Designing a nanobody against a mycobacterial serine/threonine protein kinase

The target is a Mycobacterium serine/threonine protein kinase, possibly a single domain of it: MVDCDQNTNQGGPSRAVYGLFANADLLKKAFDDDVAAVQLLNCPGAGPSPDGWHHDSTPTVTAGSIACGTYKNHPNVIWTNDAKLLLCDAYGDPPALEDLHTWWTNYGG

The starting nanobody, numbered sequentially along its chain, is: DVQLQASGGGSVQAGGSLRLSCVASQNIDDFDFMGWYRQVPGSQRERVALITPRITIYAGSVEGRFTISRDNAKNSIYLQMNNLKPEDSAVYYCRAVDSNSYWGQGTQVTVSS

Backbone model:
């Protein structure tokens, strides 16, 4: 997996970073630290963030956490894939938060 | 025009420590992230550590031994490398990313058994 600083044609992020963590406690700390600087907003069509997310194929199993908001006036979506011990942090502008979250539903999550 | 100046490489015996420094020509808050990468001849550069204003991320092979840090006042990032192993021998590069990607000159790290 490479830095995701290209594909804006489908509402993709301007930049993204990712990291693999040794265990769930380190992943949770990294997610919480990353989110702490974000001015949180509801993810489009959802309640307050952060919140859990699920794969369509396993809707009763929480796959990870997601947070939506802004950081330094840029749209920001941050999520984990708990099974992979993976943190992803995507920046927008372009795209706006609504489009960045739509991208996440189609390709990120 | 962004310039990154990496330094601090050298030769050490296995188990030793080195600290790399990378000084940017501008305020490092202007970048989305910075990091350290390394390369041995014949291989692609690999990410060793990455730092944003909020989090740090490490390659599994260096987790627990290397620490990346920032000093905004000095426009610098650092890589503290402890318990060095021969397989850590490489040219180390710092990188900064905004809408573009910028690379520093390499600094050689050589770890002898």
């Amino acid at each position: 997996m490479v830095d995701c600083d290209q594909n804006t044609n489908q509402g993709g992020p301007s930049r993204a970073v990712y990291g693999l963590f040794a265990n769930a406690d380190l992943l949770k700390k990294a997610f919480d630290d990353d989110v702490a600087a974000v001015q949180l907003l509801n993810c489009p069509g959802a309640g307050p963030s952060p919140d859990g997310w699920h794969h369509d194929s396993t809707p009763t199993v929480t796959a990870g956490s997601i947070a939506c908001g802004t950081y330094k006036n840029h749209p920001n979506v941050i999520w984990t894939n708990d099974a992979k011990l993976l943190l992803c942090d995507a920046y927008g502008d372009p795209p706006a938060l609504e489009d960045l979250h739509t991208w996440w539903t189609n390709y990120g999550g | 025009d962004v310039q990154l100046q990496a330094s601090g490489g050298g030769s050490v015996q296995a188990g030793g420590s080195l600290r790399l420094s990378c000084v940017a020509s501008q305020n490092i808050d202007d970048f989305d992230f910075m990091g350290w990468y390394r390369q041995v001849p014949g291989s692609q550069r690999e990410r060793v550590a990455l730092i944003t204003p909020r989090i740090t991320i490490y390659a599994g092979s260096v987790e627990g031994r290397f620490t990346i840090s920032r000093d905004n006042a000095k426009n610098s990032i650092y890589l503290q490398m402890n318990n060095l192993k021969p397989e850590d021998s490489a040219v180390y590069y710092c990188r900064a990313v905004d809408s573009n990607s910028y690379w520093g000159q390499g600094t050689q790290v050589t770890v002898s058994s």

All structures and binding effects here are computational predictions, not measurements.

1. Is predicted binding preserved, improved or reduced after mutating the binder from D to L at position 32, R to S at 54 and I to V at 55? Greatly reduced, with no reliable pose. In the baseline (the best design so far, here the start), D32 forms a salt bridge with target R15, R54 bridges to target D34 and D89, and I55 rests against target D33 and D34. Losing the charge pairing is a plausible cause.

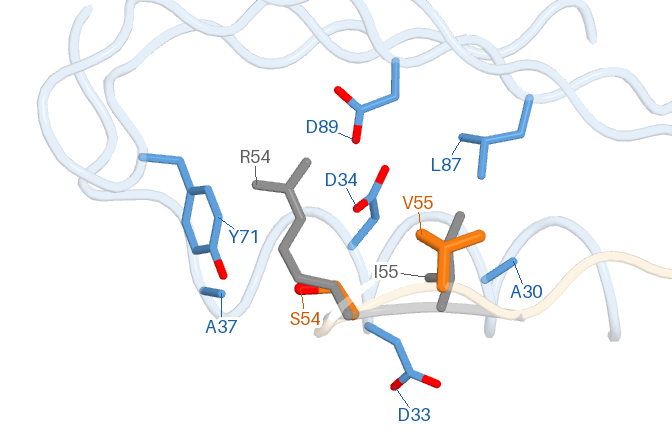
R to S at 54 and I to V at 55, overlaid on the earlier pose near target D33, D34 and D89, with old side chains gray, new ones orange and target residues blue. Here and below, any dashes link polar atoms that lie close in one sampled model; the discussion ignores those that don't recur across predictions.

2. Does R to N at position 54 alone make a better or worse binder in the model? A far worse one, again without a dependable pose. Besides its salt bridges, this CDR2 arginine contacts target A37 and Y71 and hydrogen-bonds to N76. Asparagine probably lacks the necessary reach and charge.

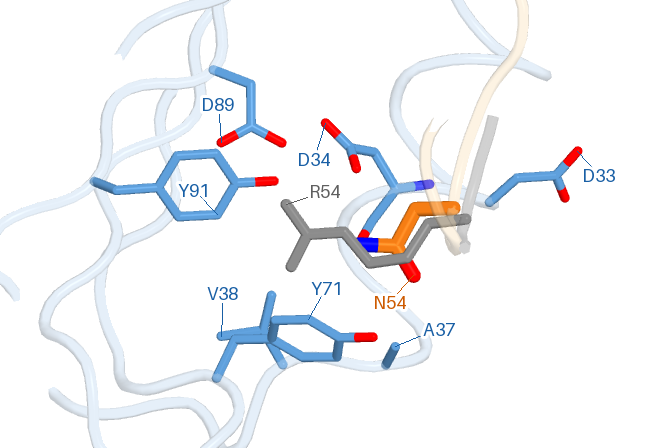
R to N at 54, overlaid on the earlier pose near target D34, Y71 and D89.

3. Do F to Y at position 33, D to N at 98 and S to D at 99 favor or disfavor predicted binding? They favor it, and become part of the baseline. Position 33 still lies against target V17, and 98 keeps its backbone hydrogen bond to target R15. In CDR3, D99 makes a salt bridge with R15, which serine only grazed. That may explain the gain, though no trial isolates it.

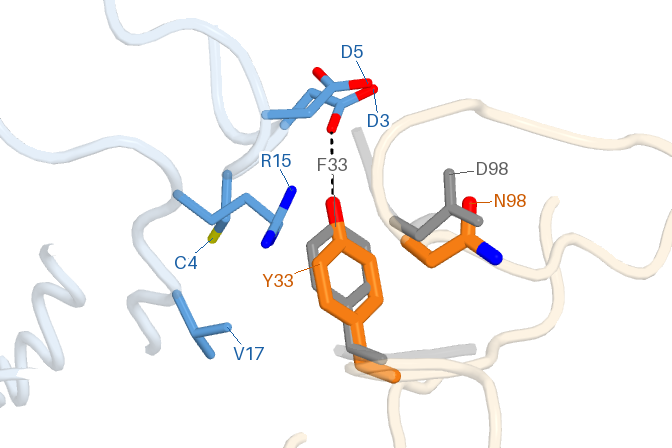
F to Y at 33 and D to N at 98, near target R15 and V17.

4. Is the variant with R to H at position 54 expected to bind less well than the baseline? Yes, far less well, and it finds no trustworthy pose. Histidine is shorter and mostly neutral, so it seems unable to replace arginine at target D34 and D89.

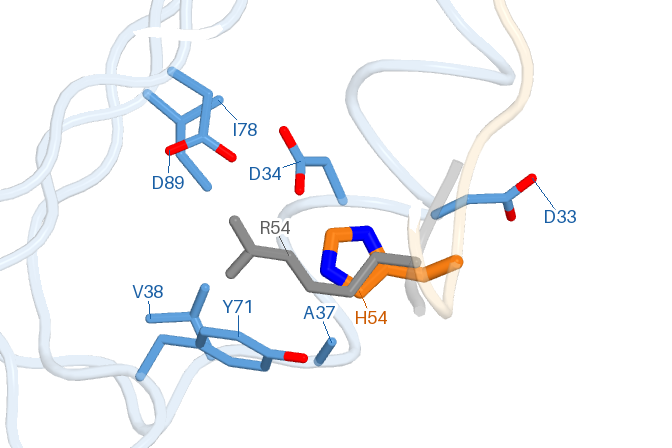
R to H at 54, near target D34, Y71 and D89.

5. Are D to Q at position 32, L to H at 50 and Y to W at 58 a predicted improvement? No, a large step backward, with the pose uncertain. Glutamine cannot keep D32's salt bridge to target R15, and histidine puts a polar ring where L50 met hydrophobic target V17. Y58 only skimmed target L20. Any of these mutations could be responsible.

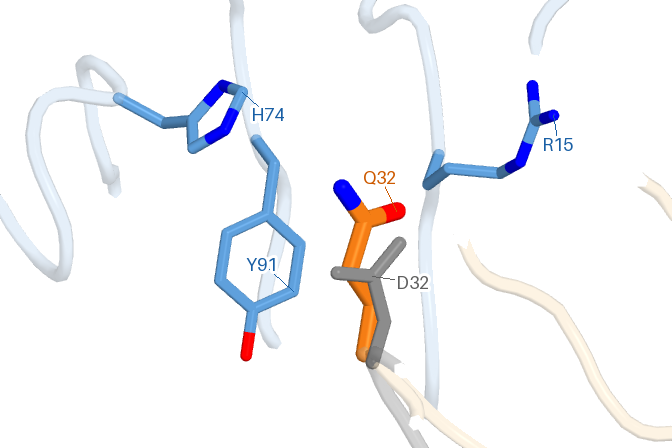
D to Q at 32, near target R15, H74 and Y91.

6. What happens to predicted binding with D to T at position 29, Y to F at 33 and I to L at 57? It is reduced. T29 loses a faint contact with target K72, while F33 stays against target V17. L57 spreads from target G19 onto V17, Y18 and F21, and binder Y58 gains a backbone hydrogen bond with target L20. These added contacts do not explain the decline.

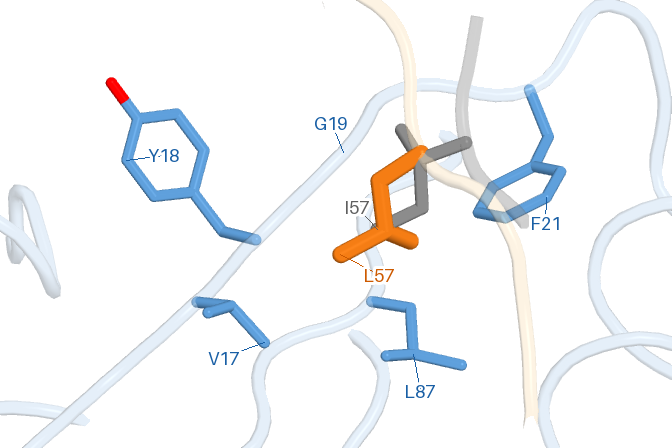
I to L at 57, near target V17, Y18, G19 and F21.

7. Would P to K at position 53 give a better or worse predicted binder? A much worse one, with no credible pose. Proline only brushed target Y71. Removing it may loosen CDR2, or lysine may compete with neighboring R54 for the target's acidic residues.

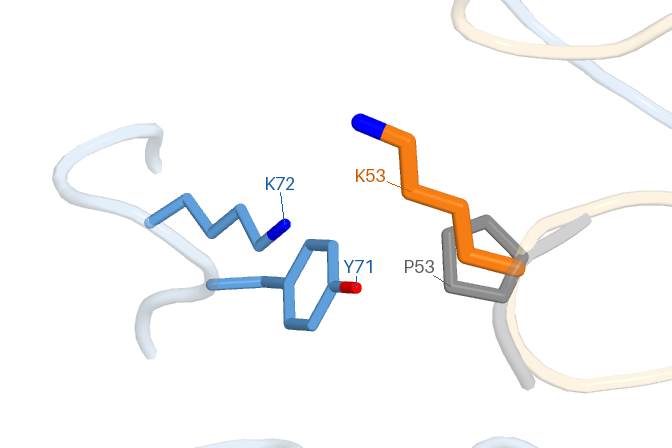
P to K at 53, near target Y71 and K72.

8. Does the model favor I to L at position 57, N to D at 98 and D to S at 99? It strongly disfavors them, and cannot place the binder with confidence. S99 gives up the salt bridge to target R15. Since L57 allowed a pose in trial 6, suspicion falls on the CDR3 reversals or the combination.

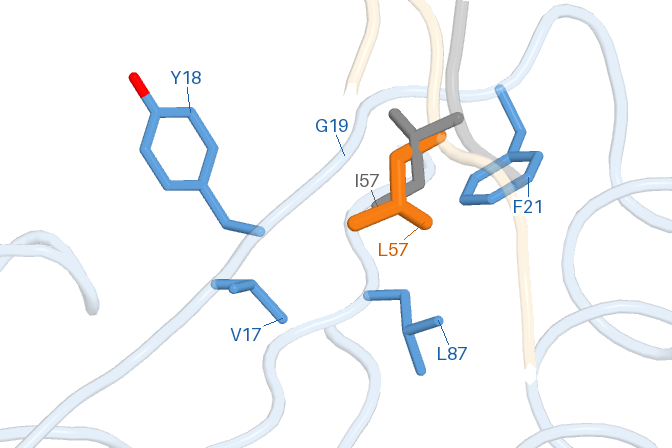
I to L at 57, near target V17, G19 and F21.

9. With D to W at position 32, P to K at 53 and S to D at 101, is the binder predicted to bind less well? No, it binds better in the model and becomes the baseline. The pose shifts. In CDR1, W32 trades the salt bridge for broad contact with target R15, Y71, K72, H74 and Y91, while D101 only grazes R15. K53 reaches among target D34, A37, V38 and Y71, hydrogen-bonds to N76 and Y91, and bridges to D89. Binder R54 leaves D34 and Y71 for D33, and binder T52 gains a hydrogen bond to Y91. Lysine thus appears to inherit arginine's role, something that, given trial 7, depends on the accompanying mutations.

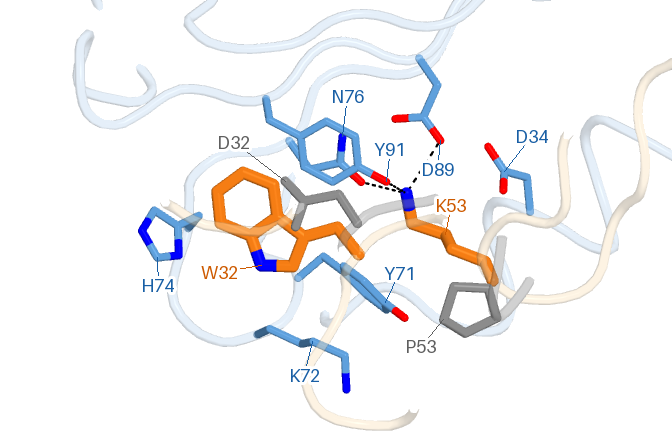
P to K at 53 and D to W at 32, near target Y71, H74, D89 and Y91.

10. Is D to Q at position 29 a predicted improvement? No, it is on par, so D29 stays. The hydrogen bond to target K72 uses the binder's backbone, which probably makes the side chain unimportant.

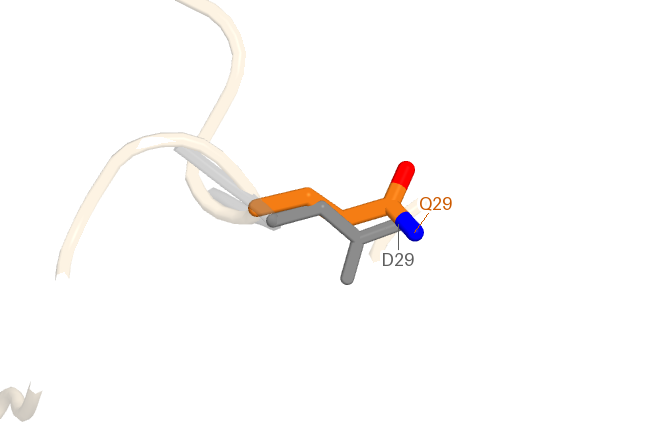
D to Q at 29, with no target residue close enough to draw.

11. Is computed binding preserved, improved or reduced by K to H at position 53, I to V at 55 and T to F at 56? Sharply reduced. H53 hydrogen-bonds to target D34 and Y91 but loses the D89 salt bridge and the N76 hydrogen bond. V55 keeps isoleucine's contacts and adds target F21, while F56 makes no lasting contact. The lost charge at 53 is the likeliest cause.

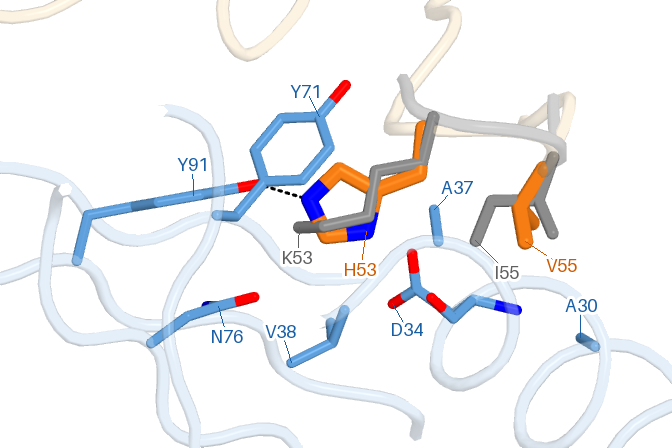
K to H at 53 and I to V at 55, near target A30, D34, N76 and Y91.

12. Do K to R at position 53, I to N at 55 and I to S at 57 make a better or worse predicted binder? A far worse one, lacking a reliable pose. Arginine keeps the charge but may be too bulky for lysine's site. The polar replacements also remove hydrophobic surface, from target A30, D33 and D34 at 55 and from target Y18 and G19 at 57, so the blame cannot be assigned.

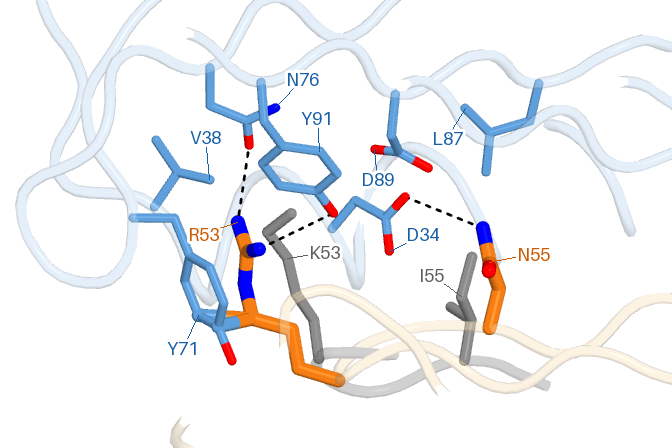
K to R at 53 and I to N at 55, near target D34, L87 and D89.

13. Are R to T at position 54, I to L at 55 and N to L at 100 expected to favor binding? They disfavor it heavily. T54 exchanges contact with target D33 and A36 for a hydrogen bond to D33's backbone, L55 leaves D33 for target L87, and position 100 stays peripheral. Binder K53 gains a salt bridge with target D34, but T52 loses its bond to target Y91. The mutations may together unsettle CDR2.

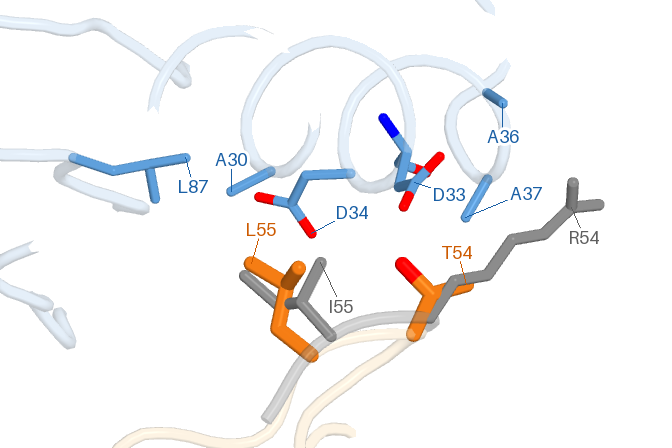
I to L at 55 and R to T at 54, near target D33, A36 and L87.

14. Does the variant with T to D at position 52 bind less well in the model? No, it is predicted to bind better, and becomes the baseline. D52 keeps the hydrogen bond to target Y91 and adds contact with V17 and D89, while binder I55 reaches target L87. Aspartate so near the target's acidic D34 and D89 would ordinarily be repelled; perhaps neighboring K53 offsets the charge.

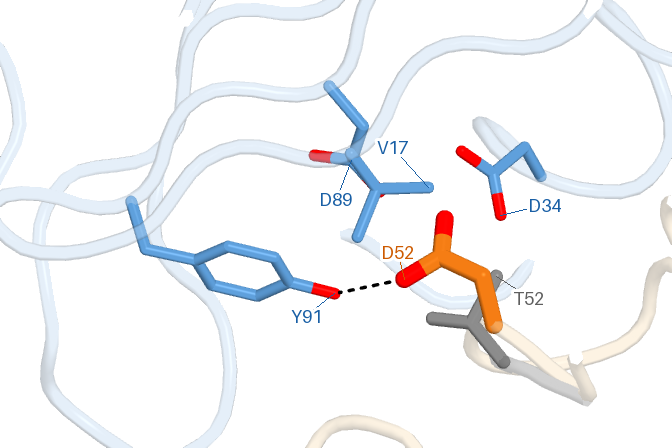
T to D at 52, near target V17, D34, D89 and Y91.

15. Do D to G at position 29, D to T at 52 and R to H at 54 improve on the baseline's predicted binding? No, they are a step backward. G29 keeps the backbone bond to target K72, and H54 still meets target A36 and A37, adding D33. T52 loses the V17 and D89 contacts, and undoing trial 14 could account for the decline.

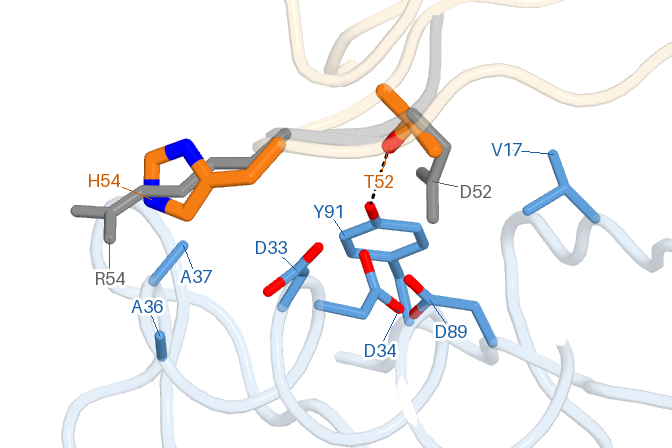
D to T at 52 and R to H at 54, near target V17, A36, A37 and D89.

16. Is predicted binding preserved, improved or reduced following Y to D at position 33? Preserved, and the baseline keeps Y33. Aspartate gains a salt bridge with target R15 but surrenders the ring's contacts with V17 and Y91, and binder N98 and D99 lose their backbone bonds to R15. Gains and losses seem to cancel.

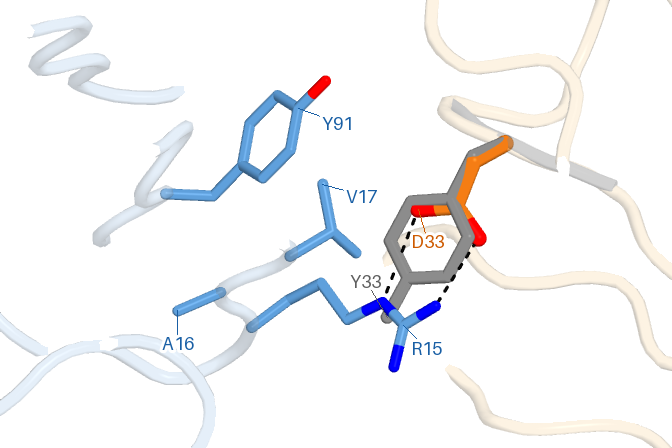
Y to D at 33, near target R15, V17 and Y91.

The best design carries the mutations of trials 3, 9 and 14, and is predicted to bind far better than the start: DVQLQASGGGSVQAGGSLRLSCVASQNIDDFWYMGWYRQVPGSQRERVALIDKRITIYAGSVEGRFTISRDNAKNSIYLQMNNLKPEDSAVYYCRAVNDNDYWGQGTQVTVSS

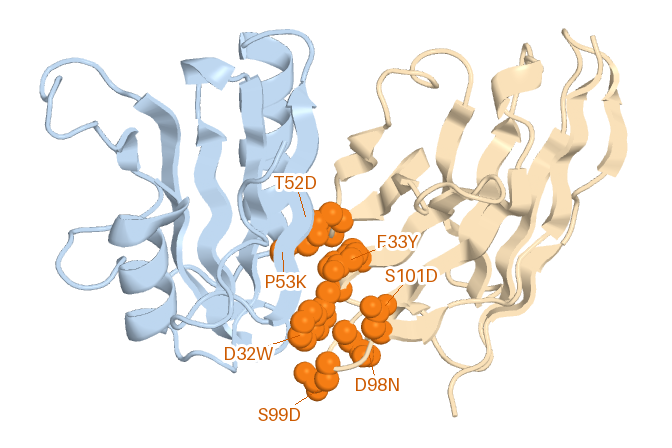
The final complex, with the target pale blue, the binder pale orange and side chains that differ from the start as orange spheres.

The predictions favor a long, positive side chain from CDR2 reaching target D89 and N76: arginine at 54 in the original pose, lysine at 53 in the shifted one. Beside it, they prefer aspartate to threonine at 52, bonded to target Y91. The best design also spreads tryptophan at 32 across target R15, Y71, K72, H74 and Y91, and holds R15 through the backbone of 98 and 99. It keeps hydrophobic residues at 50, 55 and 57, against target V17, the helix around D34, and G19 respectively, though these were never tested singly. Position 29 tolerates glutamine, and 33 accepts tyrosine or aspartate. The predictions argue against shortening or neutralizing the residue that reaches D89, introducing K53 by itself, and assuming that more contacts mean a better design.